Student: The target is a polyhydroxyalkanoic acid system family protein from Sphingomicrobium: MTTPLEVELPHRLGKAEARARIAGNTHRLADAIPGAMAEVHEAWDGDWLTLTVGAMGQEVRALIEVEEALVKCRIDLPGVLGMFRAAIERAMKTHGEDLLLEDRSLD

The starting nanobody is: QVQLQESGGGLVQPGGSLRLSCAASGLTFGIDRMSWYRQAPGKERELVATTFLGFDVIQYADSVKGRFTISRDNAKNTVSLQMNSLKPEDTAVYYCNLRRTVRGELYDYWGQGTQVTVSS

Predicted structure:
């Protein structure tokens, strides 16, 4: 079977703020998946977030690990979505980077 | 109905090895995390090793890194813990845990535990 898609997102928010931004915006991360249903199921287990969403009649599963300066995303794509792997990777990076941007109104 | 059964515990001399196994029965659904915990007398239960089924993610407690190896066989729903270079401080009851996510909710299932004793 295919290896999970991996995306790493550096940030300067610290663990608590990064977690809060992800928790409030899981639907935006799901938007990276073609044909994703609106309903996203999420569960936090410490600094791990598990997400599931239906897409094209299948279940897409993701594991997100939040660290002090890095967010690691792993996505288990069903075979039908494998043809979109590169596009999903790019969309996850774009959405994730936008979500984790620090406040630029310094001093 | 999910049931977990540990095996492989026993008495071993310091420096020895043991291999624990955890067999899960029943149908599973959702994203599953399988872990080994241990509890020594008078202490709280602590995480030893964990892995997520379906992802290549493994974590170990610092006290066991380099000595213990978690592995899984998804086809047999079995998770094993190879314990090498055992020390007296590894003496504990070892528990298998399955943490399942179903529709955004976490469910924990525990085995009965298997005793590991490291003594001269």
């Amino acid at each position: 079977m295919t290896t999970p898609l991996e995306v790493e997102l550096p940030h300067r928010l610290g663990k608590a703020e990064a977690r809060a931004r992800i928790a409030g915006n899981t639907h935006r991360l799901a938007d990276a998946i073609p044909g994703a249903m609106a309903e996203v199921h999420e569960a936090w287990d410490g600094d791990w977030l598990t997400l599931t969403v239906g897409a094209m009649g299948q279940e897409v599963r993701a594991l997100i690990e939040v660290e002090e300066a890095l967010v690691k995303c792993r996505i288990d794509l069903p075979g039908v979505l494998g043809m979109f792997r590169a596009a999903i990777e790019r969309a996850m990076k774009t959405h994730g980077e936008d979500l984790l941007l620090e406040d630029r109104s310094l001093d | 109905q999910v049931q977990l059964q540990e095996s492989g515990g026993g008495l071993v001399q310091p420096g020895g090895s043991l291999r624990l196994s955890c067999a899960a029965s029943g149908l599973t659904f959702g994203i599953d995390r399988m872990s080994w915990y241990r509890q020594a007398p008078g202490k709280e239960r602590e995480l030893v090793a964990t892995t997520f089924l379906g992802f290549d993610v493994i974590q170990y407690a610092d006290s066991v890194k380099g000595r213990f190896t978690i592995s899984r066989d998804n086809a047999k729903n079995t998770v094993s813990l190879q314990m090498n270079s055992l020390k007296p401080e590894d003496t504990a009851v070892y528990y298998c845990n399955l943490r399942r996510t179903v529709r955004g909710e976490l469910y924990d299932y525990w085995g009965q535990g298997t005793q590991v004793t490291v003594s001269s």

Tutor: All structures and outcomes here are computed from predicted interfaces, not measured.

Student: Numbering each chain sequentially, what happens when the binder has Phe52 to Leu, Arg103 to His and Gly104 to Lys?

Tutor: Phe52 in CDR2 rests on the target's Trp48 and Leu63. In CDR3, Arg103 meets target His41, and Gly104 grazes His41 through Ala43. The design scores far below the start, which remains the template, the best design so far. No reliable binding pose emerges to show which mutation is responsible.

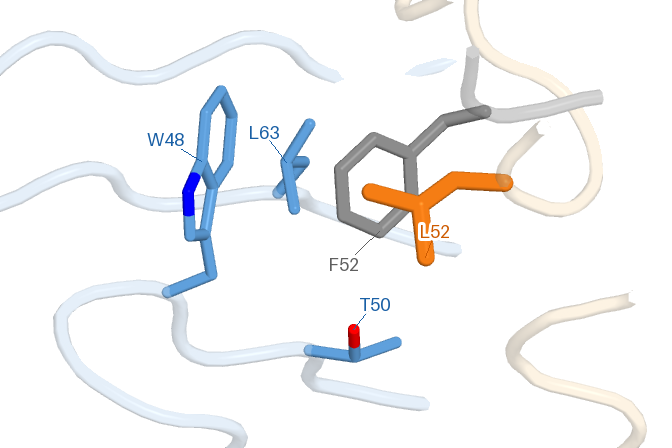
Phe52 to Leu is shown with the old side chain gray, the new one orange, and target Trp48, Thr50 and Leu63 blue. Only one of the repeated predictions is pictured each time, with dashes for its possible hydrogen bonds; some don't hold up in repeat predictions, and the text doesn't count them.

Student: And Phe52 to Leu alone?

Tutor: With just that ring over target Trp48 and Leu63 replaced, predicted affinity falls sharply. The binder again has no dependable placement, suggesting that leucine cannot replace the broad aromatic face.

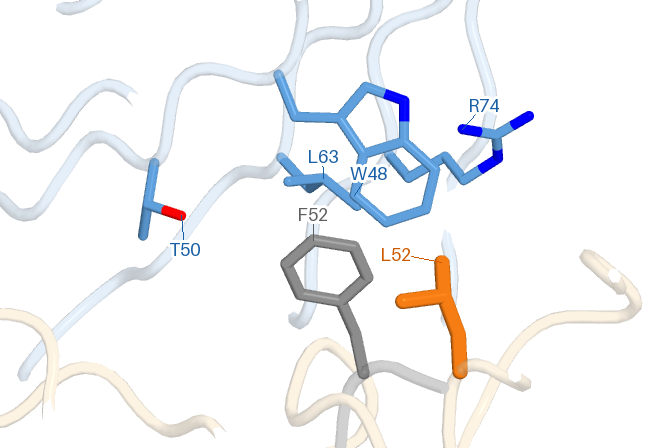
Phe52 to Leu appears beside target Trp48, Leu63 and Arg74.

Student: What about Phe29 to Asp and Asp32 to Phe in CDR1, with Leu106 to Val in CDR3?

Tutor: Phe29 brushes target Glu59, Asp32 has no consistent partner, and Leu106 lies against target Ala43. This is a better predicted binder and becomes the template. The contacts do not explain why: Asp29 brings like charge near Glu59, Phe32 finds no partner either, and Val106 hardly reaches Ala43.

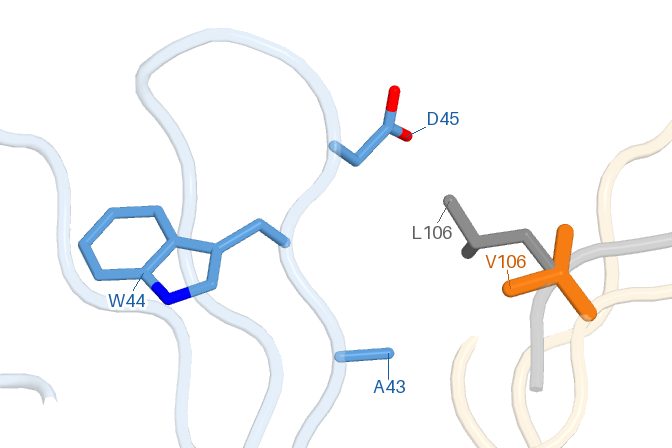
Leu106 to Val is drawn with target Ala43, Trp44 and Asp45.

Student: How do Arg33 to Asn, Val57 to Tyr and Arg103 to Leu fare?

Tutor: Arg33 in CDR1 forms a salt bridge with target Asp45. Val57 in CDR2 nestles against target Trp48, Leu63 and Arg74, and Arg103 touches His41. The design scores far below the template, without a convincing pose. Losing the bridge or crowding Val57's site could be responsible.

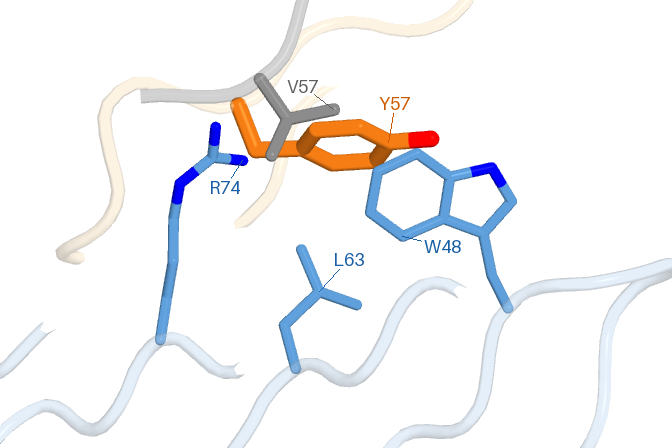
Val57 to Tyr is shown near target Trp48, Leu63 and Arg74.

Student: What of Asp29 to Phe, Thr101 to Tyr and Val106 to Leu?

Tutor: Asp29 sits near target Glu59, Thr101 in CDR3 leans on target Thr50, and Val106 skims Ala43. Predicted affinity rises, making this the template. Tyr101 contacts Thr50 and hydrogen bonds to target Asp45, which the restored Leu106 also touches. Phe29 removes a likely repulsion, so any of the three may contribute.

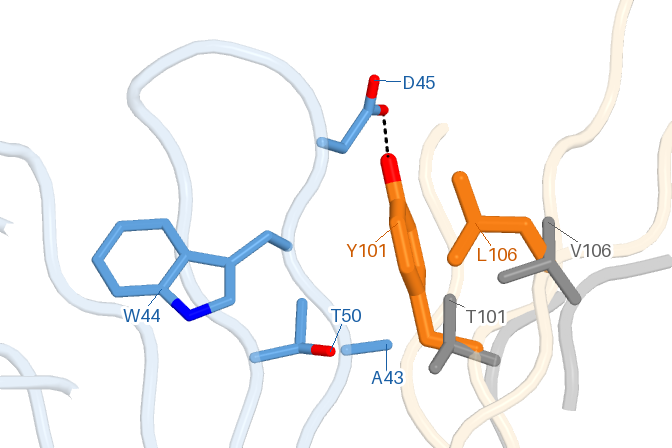
Thr101 to Tyr and Val106 to Leu appear with target Ala43, Asp45 and Thr50.

Student: What does Gly54 to Asp do?

Tutor: This CDR2 glycine only grazes target Pro4. The design scores about level with the template, which stays. Asp54 makes a salt bridge with target Arg61 but also approaches target Asp76, so attraction and repulsion may cancel.

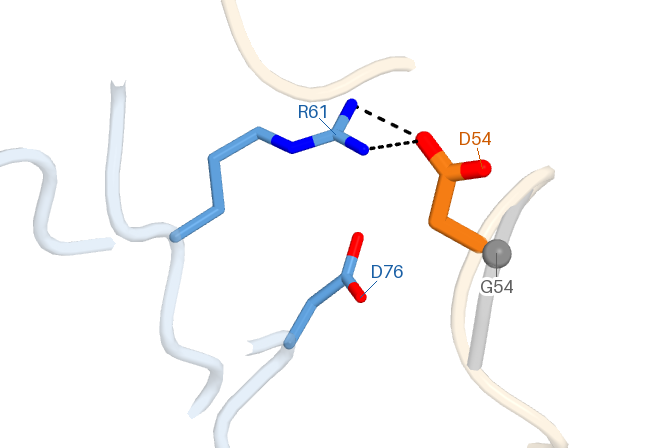
Gly54 to Asp is drawn beside target Arg61 and Asp76.

Student: And Gly30 to Phe, Arg33 to Leu and Gln59 to Met?

Tutor: In CDR1, Gly30 makes a backbone hydrogen bond to target Glu59, and Arg33 pairs with Asp45. The binder's Gln59, in CDR2, lies on target Trp48. This is a much poorer predicted binder, with no trustworthy pose. Leucine cannot keep the salt bridge, and replacing glycine may distort the loop, but neither effect is isolated.

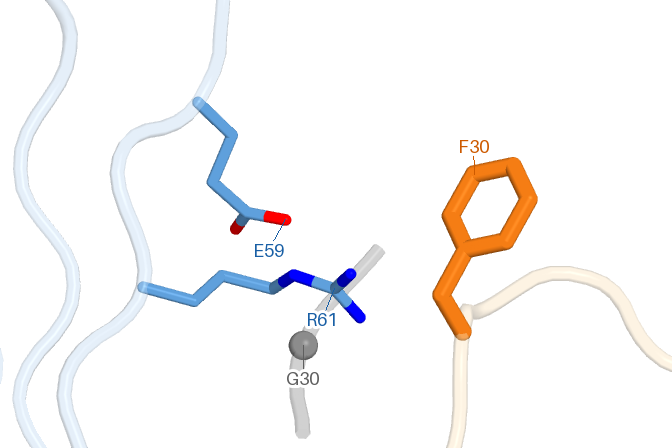
Gly30 to Phe is laid onto the template's pose near target Glu59 and Arg61.

Student: How about Tyr101 to Ser?

Tutor: Tyr101 touches target Thr50 and Asp45, hydrogen bonding to the latter. The serine design is predicted to bind more tightly and becomes the template. Ser101 stays against Thr50 and hydrogen bonds to it instead. A small side chain with a hydroxyl probably fits here more comfortably than a bulky ring.

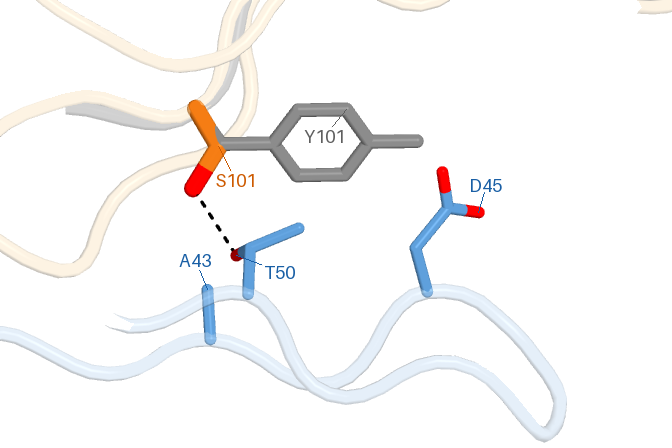
Tyr101 to Ser is shown with target Ala43, Asp45 and Thr50.

Student: What follows from Arg103 to Gln?

Tutor: Arg103 rests against target His41. Predicted affinity is essentially unchanged, and the template is kept. Gln103 makes the same contact, so the positive charge seems dispensable here.

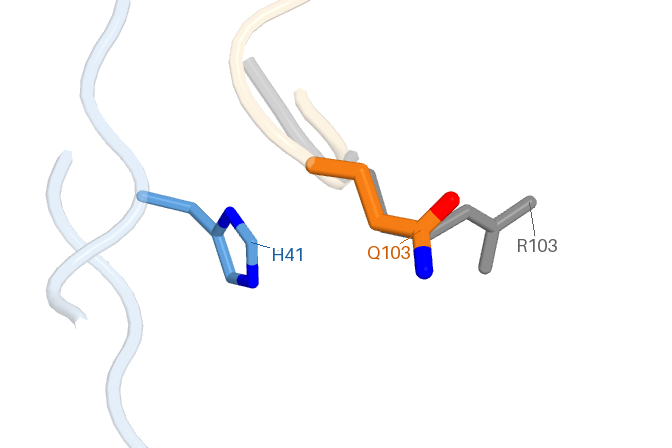
Arg103 to Gln appears next to target His41.

Student: And Phe55 to Pro?

Tutor: Phe55 in CDR2 sits among target Pro4, Arg61, Leu63, Arg74 and Asp76. Predicted affinity falls steeply, and the binder cannot be placed reliably. Proline probably leaves that patch uncovered and may also bend the loop.

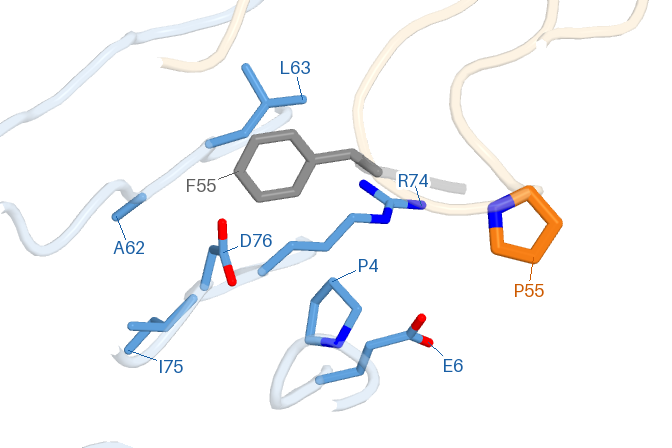
Phe55 to Pro is overlaid on the template's pose among target Pro4, Leu63, Arg74 and Asp76.

Student: What about Gly30 to Met, Phe52 to Met and Val57 to Glu?

Tutor: Gly30 has backbone hydrogen bonds to target Glu59 and Arg61. Phe52 and Val57 share target Trp48 and Leu63, with Val57 also reaching Arg74. The design scores far below the template, and its pose is uncertain. Removing a ring and adding charge at a hydrophobic patch are plausible causes, as is losing the glycine.

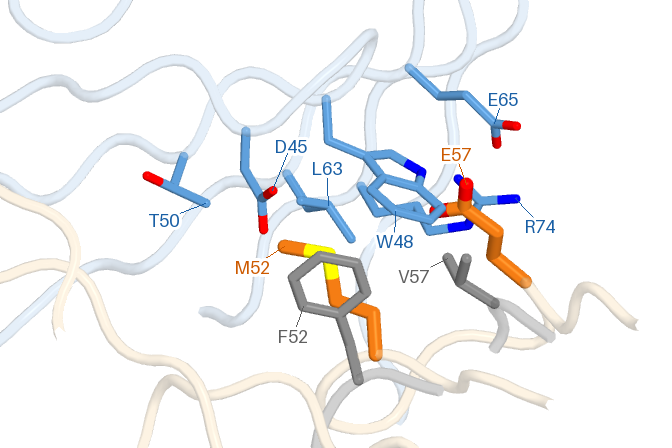
Val57 to Glu and Phe52 to Met are laid onto the template's pose by target Trp48, Leu63 and Arg74.

Student: How do Ile31 to Leu, Phe52 to Tyr and Gly54 to Ala compare?

Tutor: Ile31 in CDR1 covers target Thr50, Thr52 and Arg61, while Phe52 lies on Trp48 and Leu63, and Gly54 skims Pro4. The design is predicted to bind far more weakly. Yet Tyr52 keeps its packing and adds a hydrogen bond to target Asp45, and Ala54 reaches target Asp76. Leu31 loses target Thr52, which may matter, but the contacts do not settle the cause.

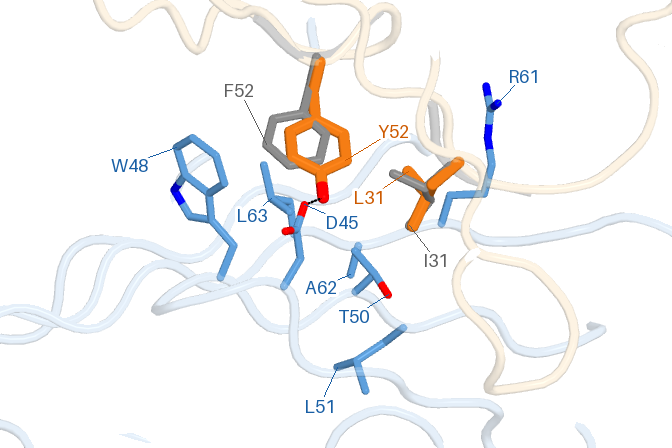
Ile31 to Leu and Phe52 to Tyr are drawn with target Asp45, Trp48, Thr50, Arg61 and Leu63.

Student: What happens with Phe55 to Tyr?

Tutor: This adds a hydroxyl to the ring lying among target Pro4, Arg61, Leu63, Arg74 and Asp76. The result is a much poorer predicted binder. Tyr55 no longer meets Arg61 or Asp76, and binder Ile31 slips off target Thr52. Despite some new packing elsewhere, the site seems to accommodate the hydroxyl badly.

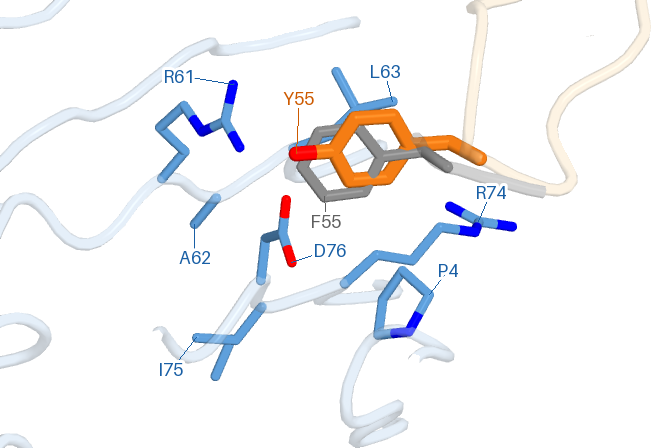
Phe55 to Tyr appears amid target Pro4, Arg61, Leu63, Arg74 and Asp76.

Student: And Arg33 to Gln?

Tutor: Arg33 bridges to target Asp45 and lies along Trp48. Predicted affinity falls a long way, leaving no credible pose. Glutamine is polar but shorter and neutral, so arginine's charge and reach probably matter.

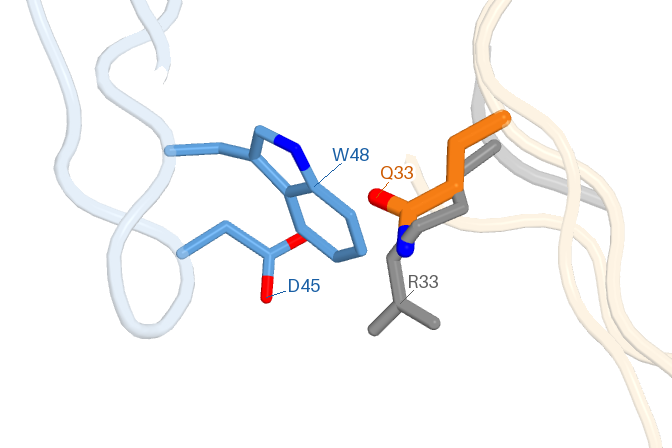
Arg33 to Gln is superimposed on the template's pose beside target Asp45 and Trp48.

Student: What of Phe52 to Leu, Gly54 to Ser and Arg99 to Lys?

Tutor: Phe52 covers target Trp48 and Leu63, Gly54 brushes Pro4, and Arg99 in CDR3 forms another salt bridge with target Asp45. The design scores far below the template, with no reliable placement. Phe52 to Leu is damaging alone in the starting design, so this says little about the other two mutations.

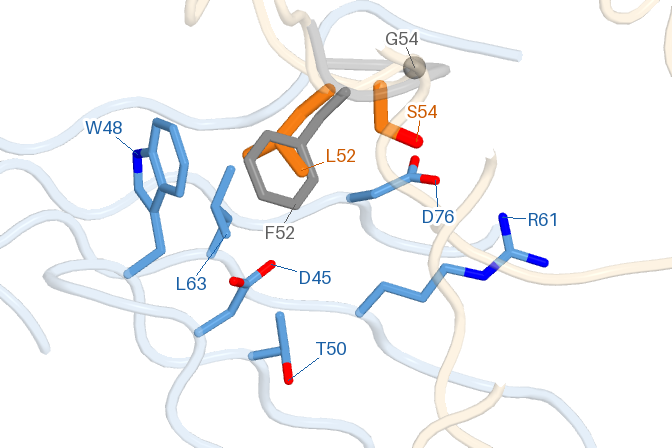
Phe52 to Leu and Gly54 to Ser are laid onto the template's pose near target Trp48, Arg61, Leu63 and Asp76.

Student: How about Phe32 to Asn, Gly54 to Asn and Ser101 to Val?

Tutor: Phe32 has no lasting target contact, Gly54 grazes target Pro4, and Ser101 hydrogen bonds to target Thr50. This design is predicted to bind more weakly. Asn32 finds no partner, and Asn54 makes only glancing contacts. Val101 touches Thr50 without the hydrogen bond, and binder Leu106 leaves target Ala43 and Asp45. Either loss could contribute.

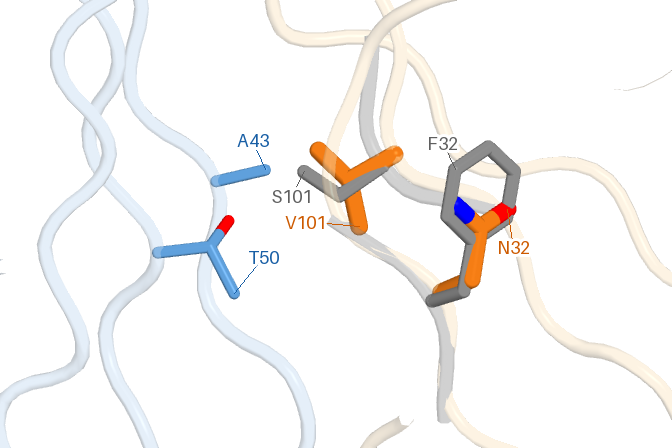
Ser101 to Val and Phe32 to Asn are shown with target Ala43 and Thr50.

Student: Which design is best overall?

Tutor: It is the template that Tyr101 to Ser produces: QVQLQESGGGLVQPGGSLRLSCAASGLTFGIFRMSWYRQAPGKERELVATTFLGFDVIQYADSVKGRFTISRDNAKNTVSLQMNSLKPEDTAVYYCNLRRSVRGELYDYWGQGTQVTVSS

It scores far above the start while differing only by Asp32 to Phe and Thr101 to Ser. Phe32 has no steady partner on the target, so direct contacts cannot explain any share it has in the gain.

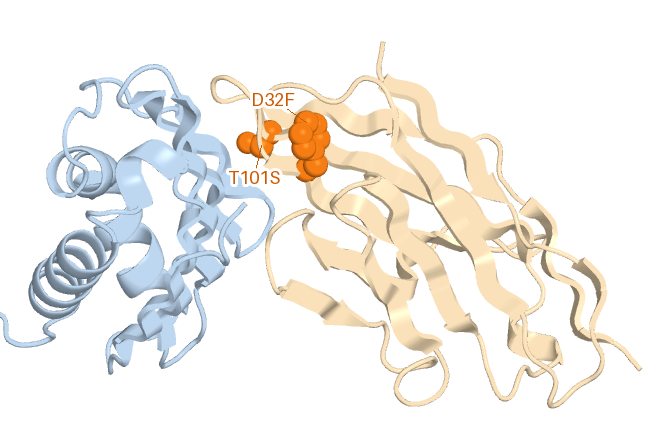
The whole final complex shows the target in pale blue and the binder in pale orange, with Asp32 to Phe and Thr101 to Ser as orange spheres.

Student: So what does this target want from a binder?

Tutor: The predictions favor hydrophobic CDR2 side chains against the target's strands: Phe52 and Val57 over Trp48 and Leu63, and Phe55 among Pro4, Arg61, Leu63, Arg74 and Asp76. They favor positive charge at target Asp45, supplied by binder Arg33 and Arg99, and a small hydroxyl side chain at binder position 101 for target Thr50. Binder Gly30 and Ile31 add backbone hydrogen bonds and packing, although, like Val57 and Arg99, they are never changed alone.

The predictions argue against leucine at binder position 52, proline or even tyrosine at 55, and a neutral residue at 33. Aspartate at 54 and glutamine at 103 are tolerated, but bring no predicted gain.